Minibinder design against a bacterial phosphatidylethanolamine-binding protein

The target is a phosphatidylethanolamine-binding protein from bacteria, or possibly one domain of it.

Target sequence: MRLKSVFENNGFMPAKYTCDAGDNSPEFIIEDVPENTKSFAMTMEDRDSPIRAMVHWIIFNIPADTREMKENKVPQASIQGTNDYGKCSYKGPCPDSSIHRYEFKLFALDRVLEVDERTKKAELENLIRGRTLAEAILTGLYSRD

Starting binder, a 70-residue helical minibinder: SMTIAEQIARLLERHVRRLLARNGVDDDELLDEARAVADEIVAAEGDIDRQLRLYNAAMEAVRREVRRQQ

Predicted starting complex, target first:
């Protein structure tokens, strides 16, 4: 399985996806999807936060027929979980004066999850353990001026 | 087309110049040191962890020196 956007892996994210220009969620293309996929989940995490990794986005129950996620839109029937900023939404990159890595992980799941927007990353990871058919990672870089 | 390493290296040089200008610092030695690190970043092609370590360490060193000159 492969996850693509307008930026290449380890490439710089456009400012429109960040706190500098509107915090729009990125466009994604999903390729090579396992046949028995029943839903997707995706997380975004800042791996370079000073104290600990920060979760910027949690989204799950993405429909199994999804091959494109449009910029600044969530797929119908999908649910956004609670990020480390206490919001059920995408929180764009807003790093300090260094370059940070923002890791998008896509999970192809063998089921639809029976949980809601209160779901945080640790709970999601427990729910998908043993249920993940494939995983894809796309990392974007961002640095503020 | 620039590689990712080349993009990070150019970003380092640009950010050092901005930091010096914003603080009224005219120091060609700091610019030369930043350029030397930018060359190391390009030489680290294929090793994103090393490229980011080089970038972040250089920016911290320049910030520290700018504060010392203030």
């Amino acid at each position: 399985m492969r996850l693509k956007s307008v930026f290449e892996n380890n490439g710089f994210m456009p400012a429109k996806y960040t706190c500098d220009a509107g915090d729009n969620s990125p466009e994604f293309i999903i390729e090579d999807v396992p046949e028995n996929t029943k839903s997707f989940a995706m997380t975004m995490e800042d791996r370079d936060s000073p104290i600990r990794a920060m979760v910027h986005w949690i989204i799950f129950n993405i429909p199994a027929d999804t091959r494109e996620m449009k910029e600044n839109k969530v797929p119908q029937a999908s649910i956004q979980g609670t990020n480390d900023y206490g919001k059920c939404s995408y929180k764009g990159p807003c790093p300090d004066s260094s370059i940070h890595r923002y890791e998008f992980k896509l999970f192809a799941l063998d089921r639809v999850l029976e949980v809601d927007e209160r779901t945080k990353k640790a709970e999601l990871e427990n729910l998908i353990r043993g249920r993940t058919l494939a995983e894809a990672i796309l990392t974007g870089l961002y640095s503020r001026d | 087309s620039m590689t990712i390493a080349e993009q990070i290296a150019r970003l380092l040089e640009r950010h050092v110049r901005r930091l010096l200008a914003r603080n009224g610092v005219d120091d060609d030695e700091l610019l030369d040191e930043a350029r030397a690190v930018a060359d190391e970043i390009v030489a680290a092609e294929g090793d994103i962890d090393r490229q980011l370590r080089l970038y972040n360490a250089a920016m911290e060193a320049v910030r520290r020196e700018v504060r010392r000159q203030q």

The site is mostly loops: target N10 to F12, S97 to I99, and S143 to D145, with R101 and L141 on strands. The binder faces it with helices 1 and 3. All structures and effects described here are unverified predictions from a structural model.

Every change is in the binder, and the residues it contacts are the target's. Each mutant is made from the running best, initially the starting design, and compared with it.

Mutant 1. The changes are I to V at position 4 and Q to N at position 7, both in helix 1. I4 rests against target E8, N10 and G11, and Q7 against target F12. The mutant is expected to be a weaker binder. N7 still meets F12, but V4 reaches only N10. Both side chains are shorter and may cover this loop less well.

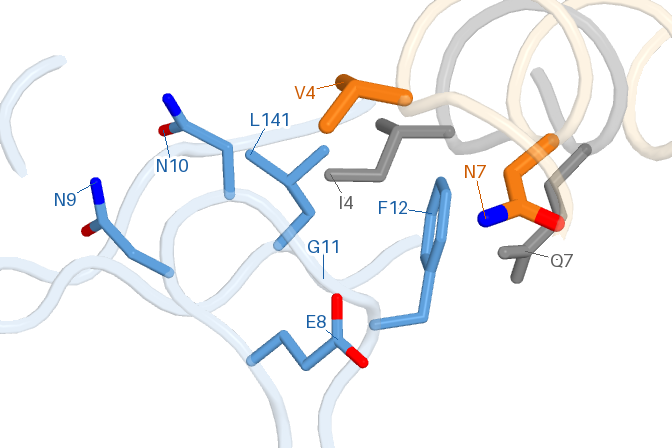
I to V at position 4 and Q to N at position 7 near target E8 to F12, with old side chains gray, new ones orange and target residues blue. Only one of the repeated predictions is pictured each time, with dashes for its possible hydrogen bonds; the description keeps to bonds found in a majority of the models.

Mutant 2. This has H to K at position 15, I to L at position 48 and R to I at position 63. H15 hydrogen-bonds to target D145, I48 contacts N10, and R63 hydrogen-bonds to the side chain and backbone of S97. Expected binding is about the same. K15 bonds to S143 and the R144 backbone, L48 adds L141, and I63 only grazes S97. Gains and losses may cancel.

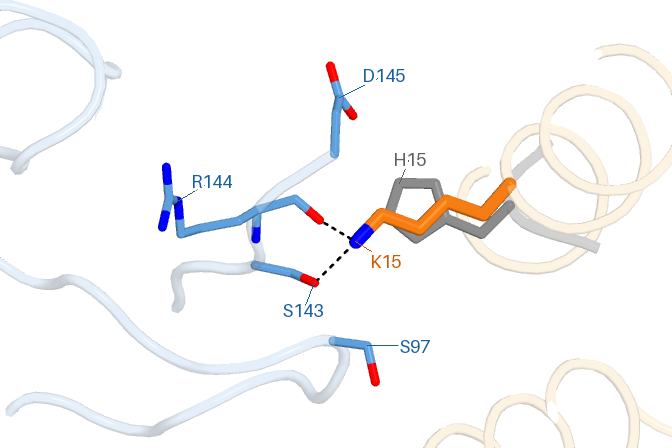
H to K at position 15, with target S97, S143, R144 and D145.

Mutant 3. H to Q at position 15 is paired with L to D at position 52. H15 bonds to target D145, and L52, in helix 3, lies against I99 and R101. A much weaker binder is expected, and the model cannot place it reliably. Burying a carboxylate against the nonpolar I99 is a plausible cost, though Q15 may contribute.

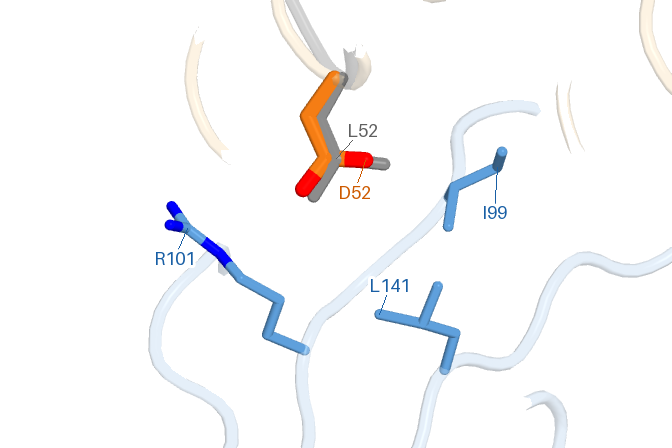
L to D at position 52, placed on the running best's pose, with target I99, R101 and L141.

Mutant 4. The changes are Q to N at position 7, which touches target F12, and I to V at position 48, which touches N10. This is expected to be a much weaker binder, with an uncertain placement. Shortening both residues may loosen the hold on that loop, but the contacts do not explain so large a loss.

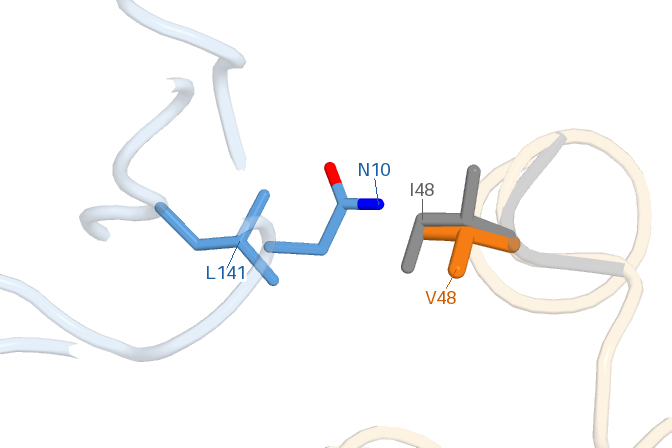
I to V at position 48, placed on the running best's pose, with target N10 and L141.

Mutant 5. This has L to Y at position 11 and N to W at position 56. L11 sits on target F12 and I99, while N56 hydrogen-bonds to the I99 backbone. Predicted binding hardly changes. Y11 keeps its partners and adds S143, W56 lies against target D48, S98 and H100, and binder H15 engages S97 and S98. The new surface may offset what goes: the N56 bond, binder D49's salt bridge to R101, and the contacts of I4 with N10 and L52 with I99.

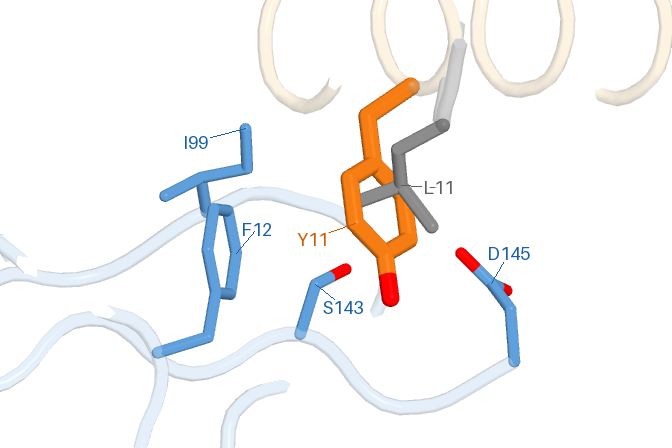
L to Y at position 11, with target F12, I99, S143 and D145.

Mutant 6. The changes are I to K at position 8, R to Q at position 22 and R to Q at position 63. I8 nestles among target F12, I99 and L141, R22 brushes D145, and R63 bonds to S97. The expectation is a much weaker binder, with no dependable pose. A charged lysine in that hydrophobic patch is the likeliest cause, though it is not tested alone.

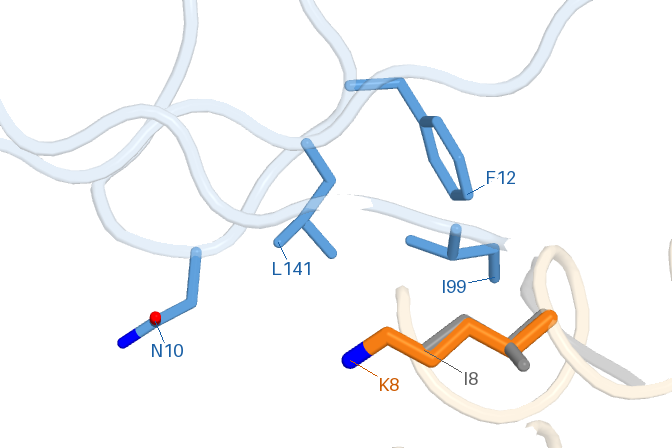
I to K at position 8, with target N10, F12, I99 and L141.

Mutant 7. I to R at position 4 comes with I to W at position 8. These isoleucines cover target E8, N10 and G11, and the patch of F12, I99 and L141, respectively. The mutant is expected to be a much weaker binder, and its position on the target is unresolved. Either bulky replacement could hold helix 1 away from the surface.

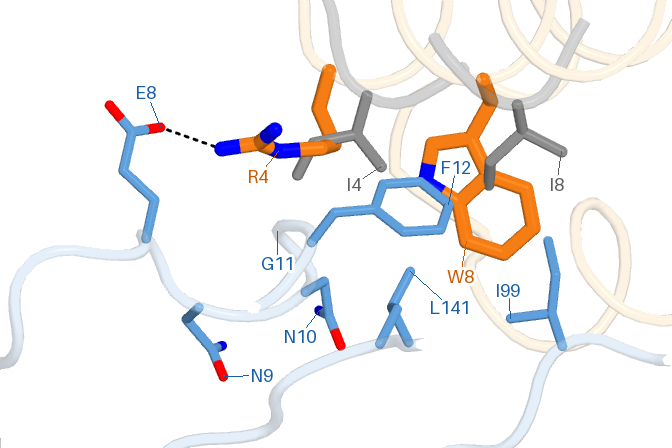
I to R at position 4 and I to W at position 8, with target E8 to F12, I99 and L141.

Mutant 8. Here I to V at position 4, beside target N10, accompanies I to W at position 8, in the hydrophobic patch. A much weaker binder is expected, again without a reliable pose. The drop is milder in mutant 1, which also has V4, so the tryptophan is probably too large despite being hydrophobic.

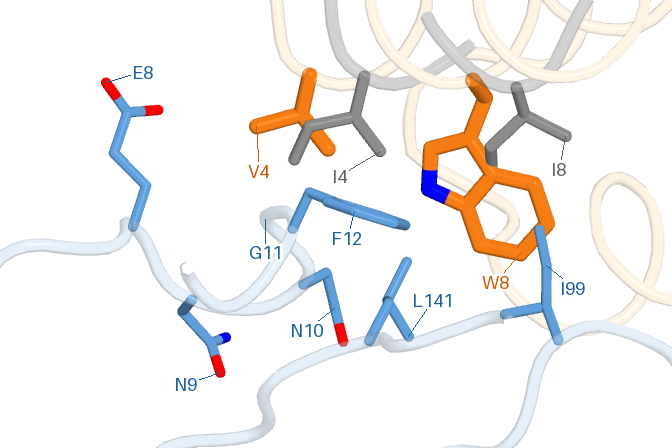
I to V at position 4 and I to W at position 8, with target E8 to F12, I99 and L141.

Mutant 9. The changes are L to E at position 11, which contacts target F12 and I99, and H to F at position 15, which bonds to D145. This is expected to be a weaker binder. E11 keeps only F12, and F15 lies along S143 to D145 without hydrogen bonding. Binder R22 gains a salt bridge to D145, but I8 loses I99 and I4 loses G11. Charge beside the hydrophobic patch and a nonpolar ring on the polar tail may both be mismatched.

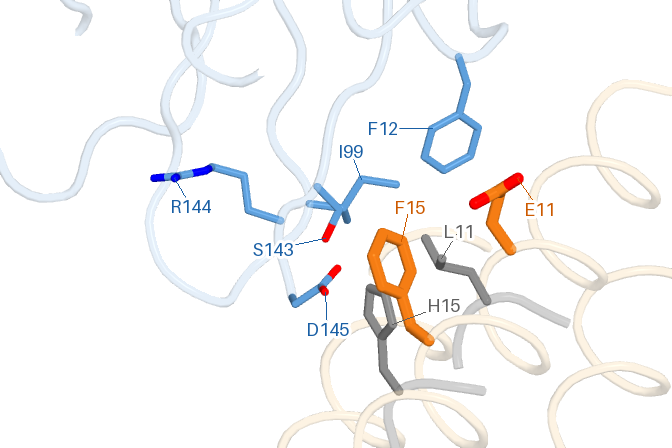
L to E at position 11 and H to F at position 15, with target F12, I99 and S143 to D145.

Mutant 10. This has I to L at position 4, which spans target E8, N10 and G11, and R to V at position 22, which skims D145. A weaker binder is expected. L4 retains only N10, and V22 has no lasting contact. Leucine's different branching may fit the loop less well, or the lost charge near D145 may matter.

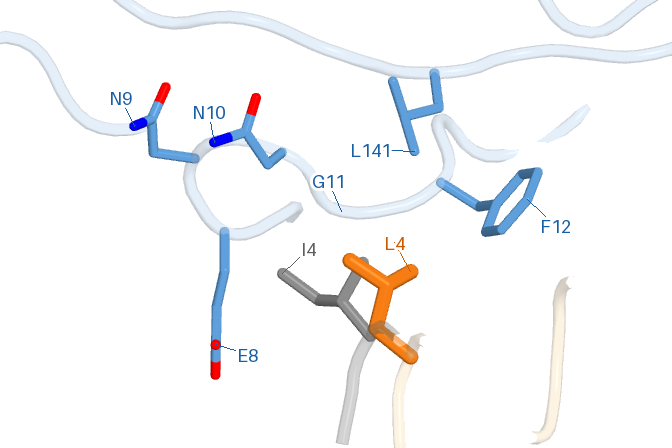
I to L at position 4, with target E8 to F12 and L141.

Mutant 11. The changes, all in helix 3, are D to S at position 49, Y to L at position 55 and R to E at position 63. D49 forms a salt bridge with target R101, Y55 leans on I99, and R63 bonds to S97. The result is expected to be a much weaker binder that the model cannot dock with confidence. Losing a charge pair and a ring together may undermine this helix's grip.

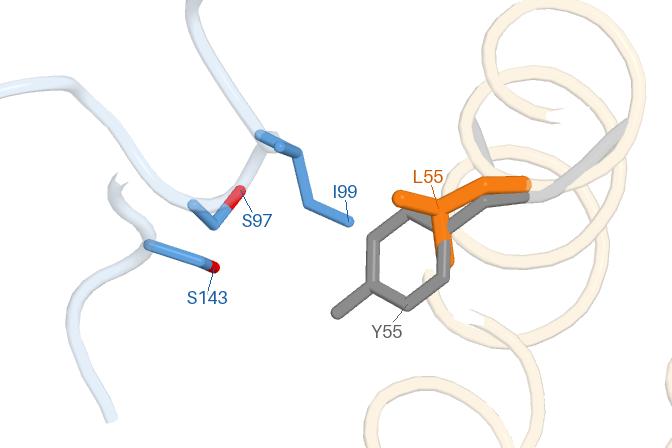
Y to L at position 55, placed on the running best's pose, with target S97, I99 and S143.

Mutant 12. This combines I to L at position 4, R to K at position 35 and R to I at position 63. I4 covers the target's N10 loop, R35 in helix 2 has no regular partner, and R63 bonds to S97. It is expected to be a weaker binder. L4 meets only N10, K35 stays clear, I63 grazes S97, and binder Y55 adds S98. L4, shared with mutant 10, is the main suspect.

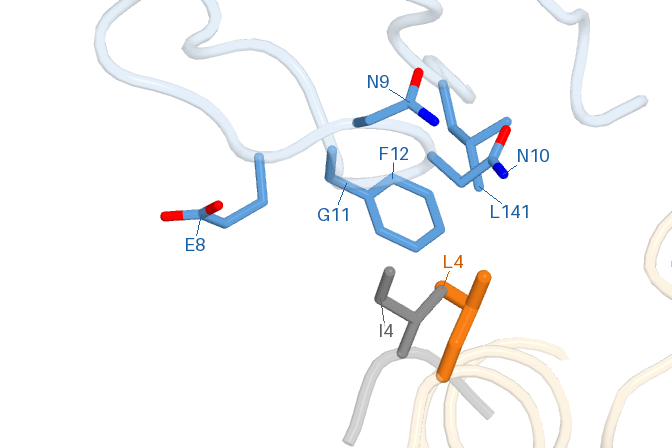
I to L at position 4, with target E8 to F12 and L141.

Mutant 13. D to F at position 49, the salt-bridge partner of target R101, is paired with Y to F at position 55, beside I99. The expected result is a weaker binder. F49 lies against R101 and F55 keeps I99. Binder L52 adds L141, while R63 loses its bond to the S97 backbone. A ring may be a poor substitute for the charge pair, although the missing hydroxyl at position 55 could also count.

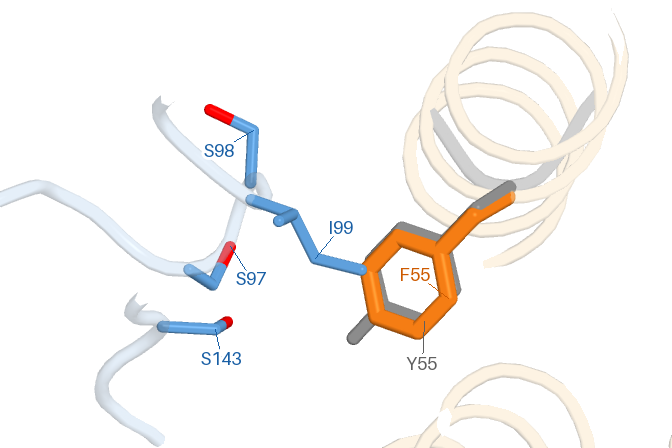
Y to F at position 55, with target S97 to I99 and S143.

Mutant 14. The changes are Q to W at position 7, next to target F12, and R to K at position 18, which forms a salt bridge with D145. This is expected to be a much weaker binder, and no trustworthy pose emerges. Tryptophan may crowd F12, or lysine may reach D145 less well than arginine.

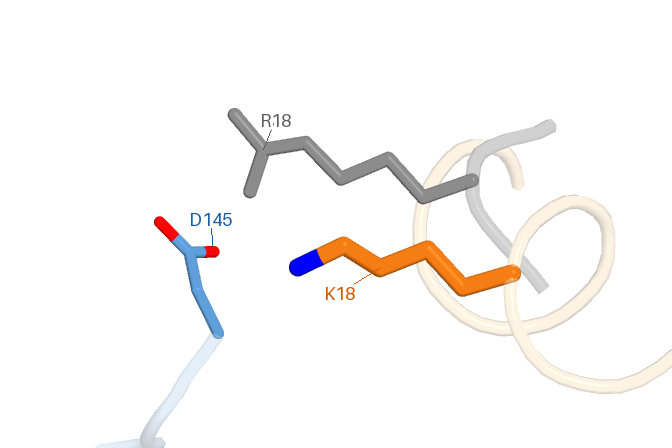
R to K at position 18, with target D145.

Mutant 15. This has R to Q at position 10, which makes no sustained contact, and R to I at position 63, which bonds to target S97. Binding is expected to be essentially unchanged. Neither new residue holds on to the target, suggesting that R63's hydrogen bonds add little, perhaps because water can replace them.

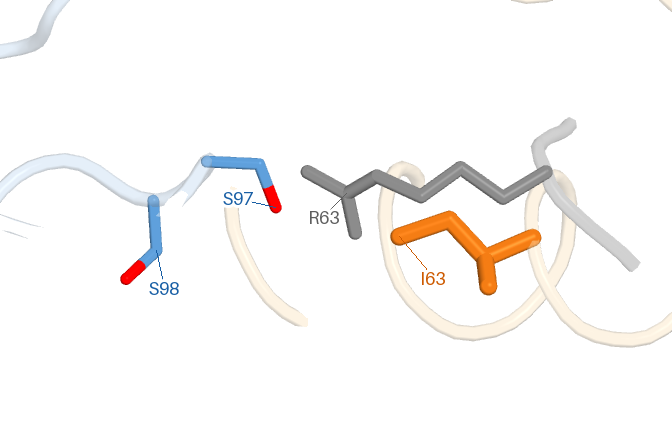
R to I at position 63, with target S97 and S98.

Mutant 16. The changes are R to N at position 18, L to W at position 52 and R to N at position 63. R18 pairs with target D145, L52 sits against I99 and R101, and R63 bonds to S97. A much weaker binder is expected, with its placement in doubt. N18 cannot form a salt bridge, and W52 may overfill the leucine's space.

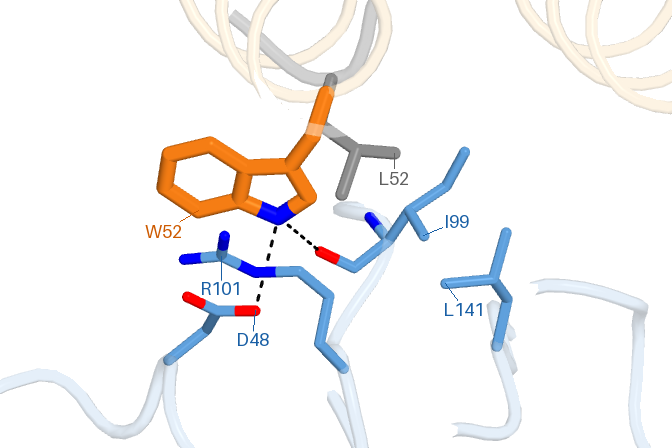
L to W at position 52, with target D48, I99, R101 and L141.

Mutant 17. H to K at position 15 comes with Y to H at position 55. H15 bonds to target D145, and Y55 rests on I99. The mutant is expected to be a stronger binder and becomes the running best. K15 hydrogen-bonds to S143 and the S97 backbone, while H55 keeps I99. Binder L52 adds L141, and R63 loses its backbone bond to S97. Lysine bridging the loops may help, but K15 brings no net gain in mutant 2, so H55 or the combination may matter.

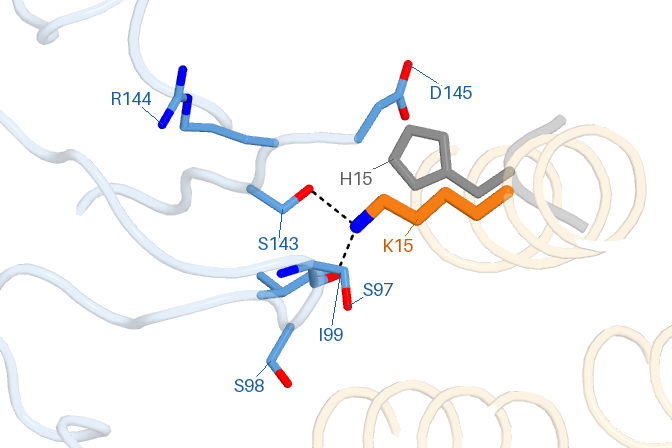
H to K at position 15, with target S97 to I99 and S143 to D145.

Mutant 18. With K15 and H55 in place, the changes are R to E at position 17, which has no stable partner, and R to I at position 63, still bonded to target S97. A stronger binder is expected, and both changes carry forward. E17 stays off the target, I63 only brushes S97, and binder R18 loses some packing against D145. These contacts do not explain the gain.

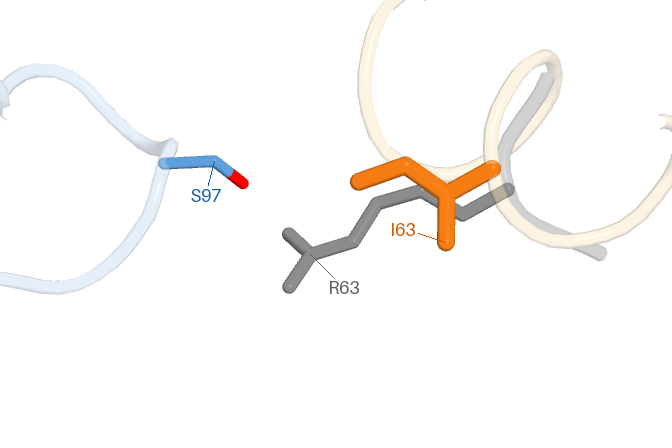
R to I at position 63, with target S97.

Mutant 19. This adds I to L at position 48, A to Q at position 57 and E to K at position 60. I48 touches target N10, while A57 and E60 make no persistent contact. It is expected to be a stronger binder, and all three changes are kept. L48 stays on N10, Q57 remains free, and K60 grazes S98. Binder I4 loses G11 and L52 loses L141, so the contacts offer no clear reason. Leucine and glutamine both suit helices, which might help.

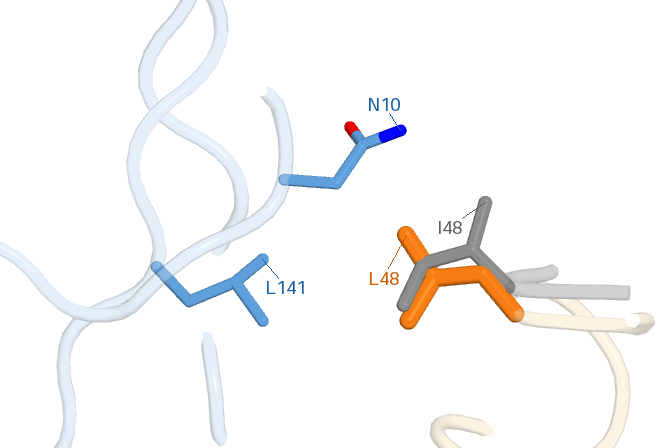
I to L at position 48, with target N10 and L141.

Mutant 19 is the overall best. It carries K15, E17, L48, H55, Q57, K60 and I63, has a confidently modelled interface, and is expected to be a much stronger binder than the start.

Final sequence: SMTIAEQIARLLERKVERLLARNGVDDDELLDEARAVADEIVAAEGDLDRQLRLHNQAMKAVIREVRRQQ

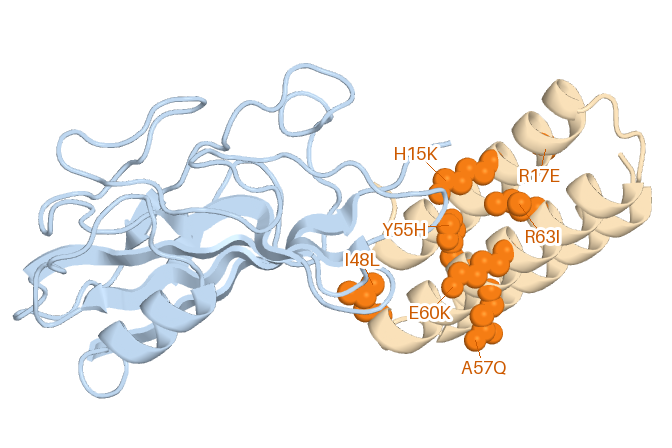
The final complex, with the target pale blue, the binder pale orange and side chains that differ from the start as orange spheres.

The predictions favor medium-sized aliphatic side chains around target F12 and I99: binder I8 and L11 on both, and L52 on I99 and R101. Tyrosine appears tolerated at position 11, and histidine serves against I99 at position 55. Beside target N10, they favor isoleucine at position 4 and leucine or isoleucine at position 48.

Around that core they favor polar partners: binder K15 for target S143 and the S97 backbone, R18 for D145, D49 for R101, and N56 for the I99 backbone. Hydrogen bonds from position 63 appear dispensable.

Predicted binding falls in every mutant with a charge at position 8, 11 or 52, tryptophan at 7, 8 or 52, or any replacement of I4, Q7, R18 or D49. These are the changes to avoid, though each is seen only alongside others, so its individual cost is an inference.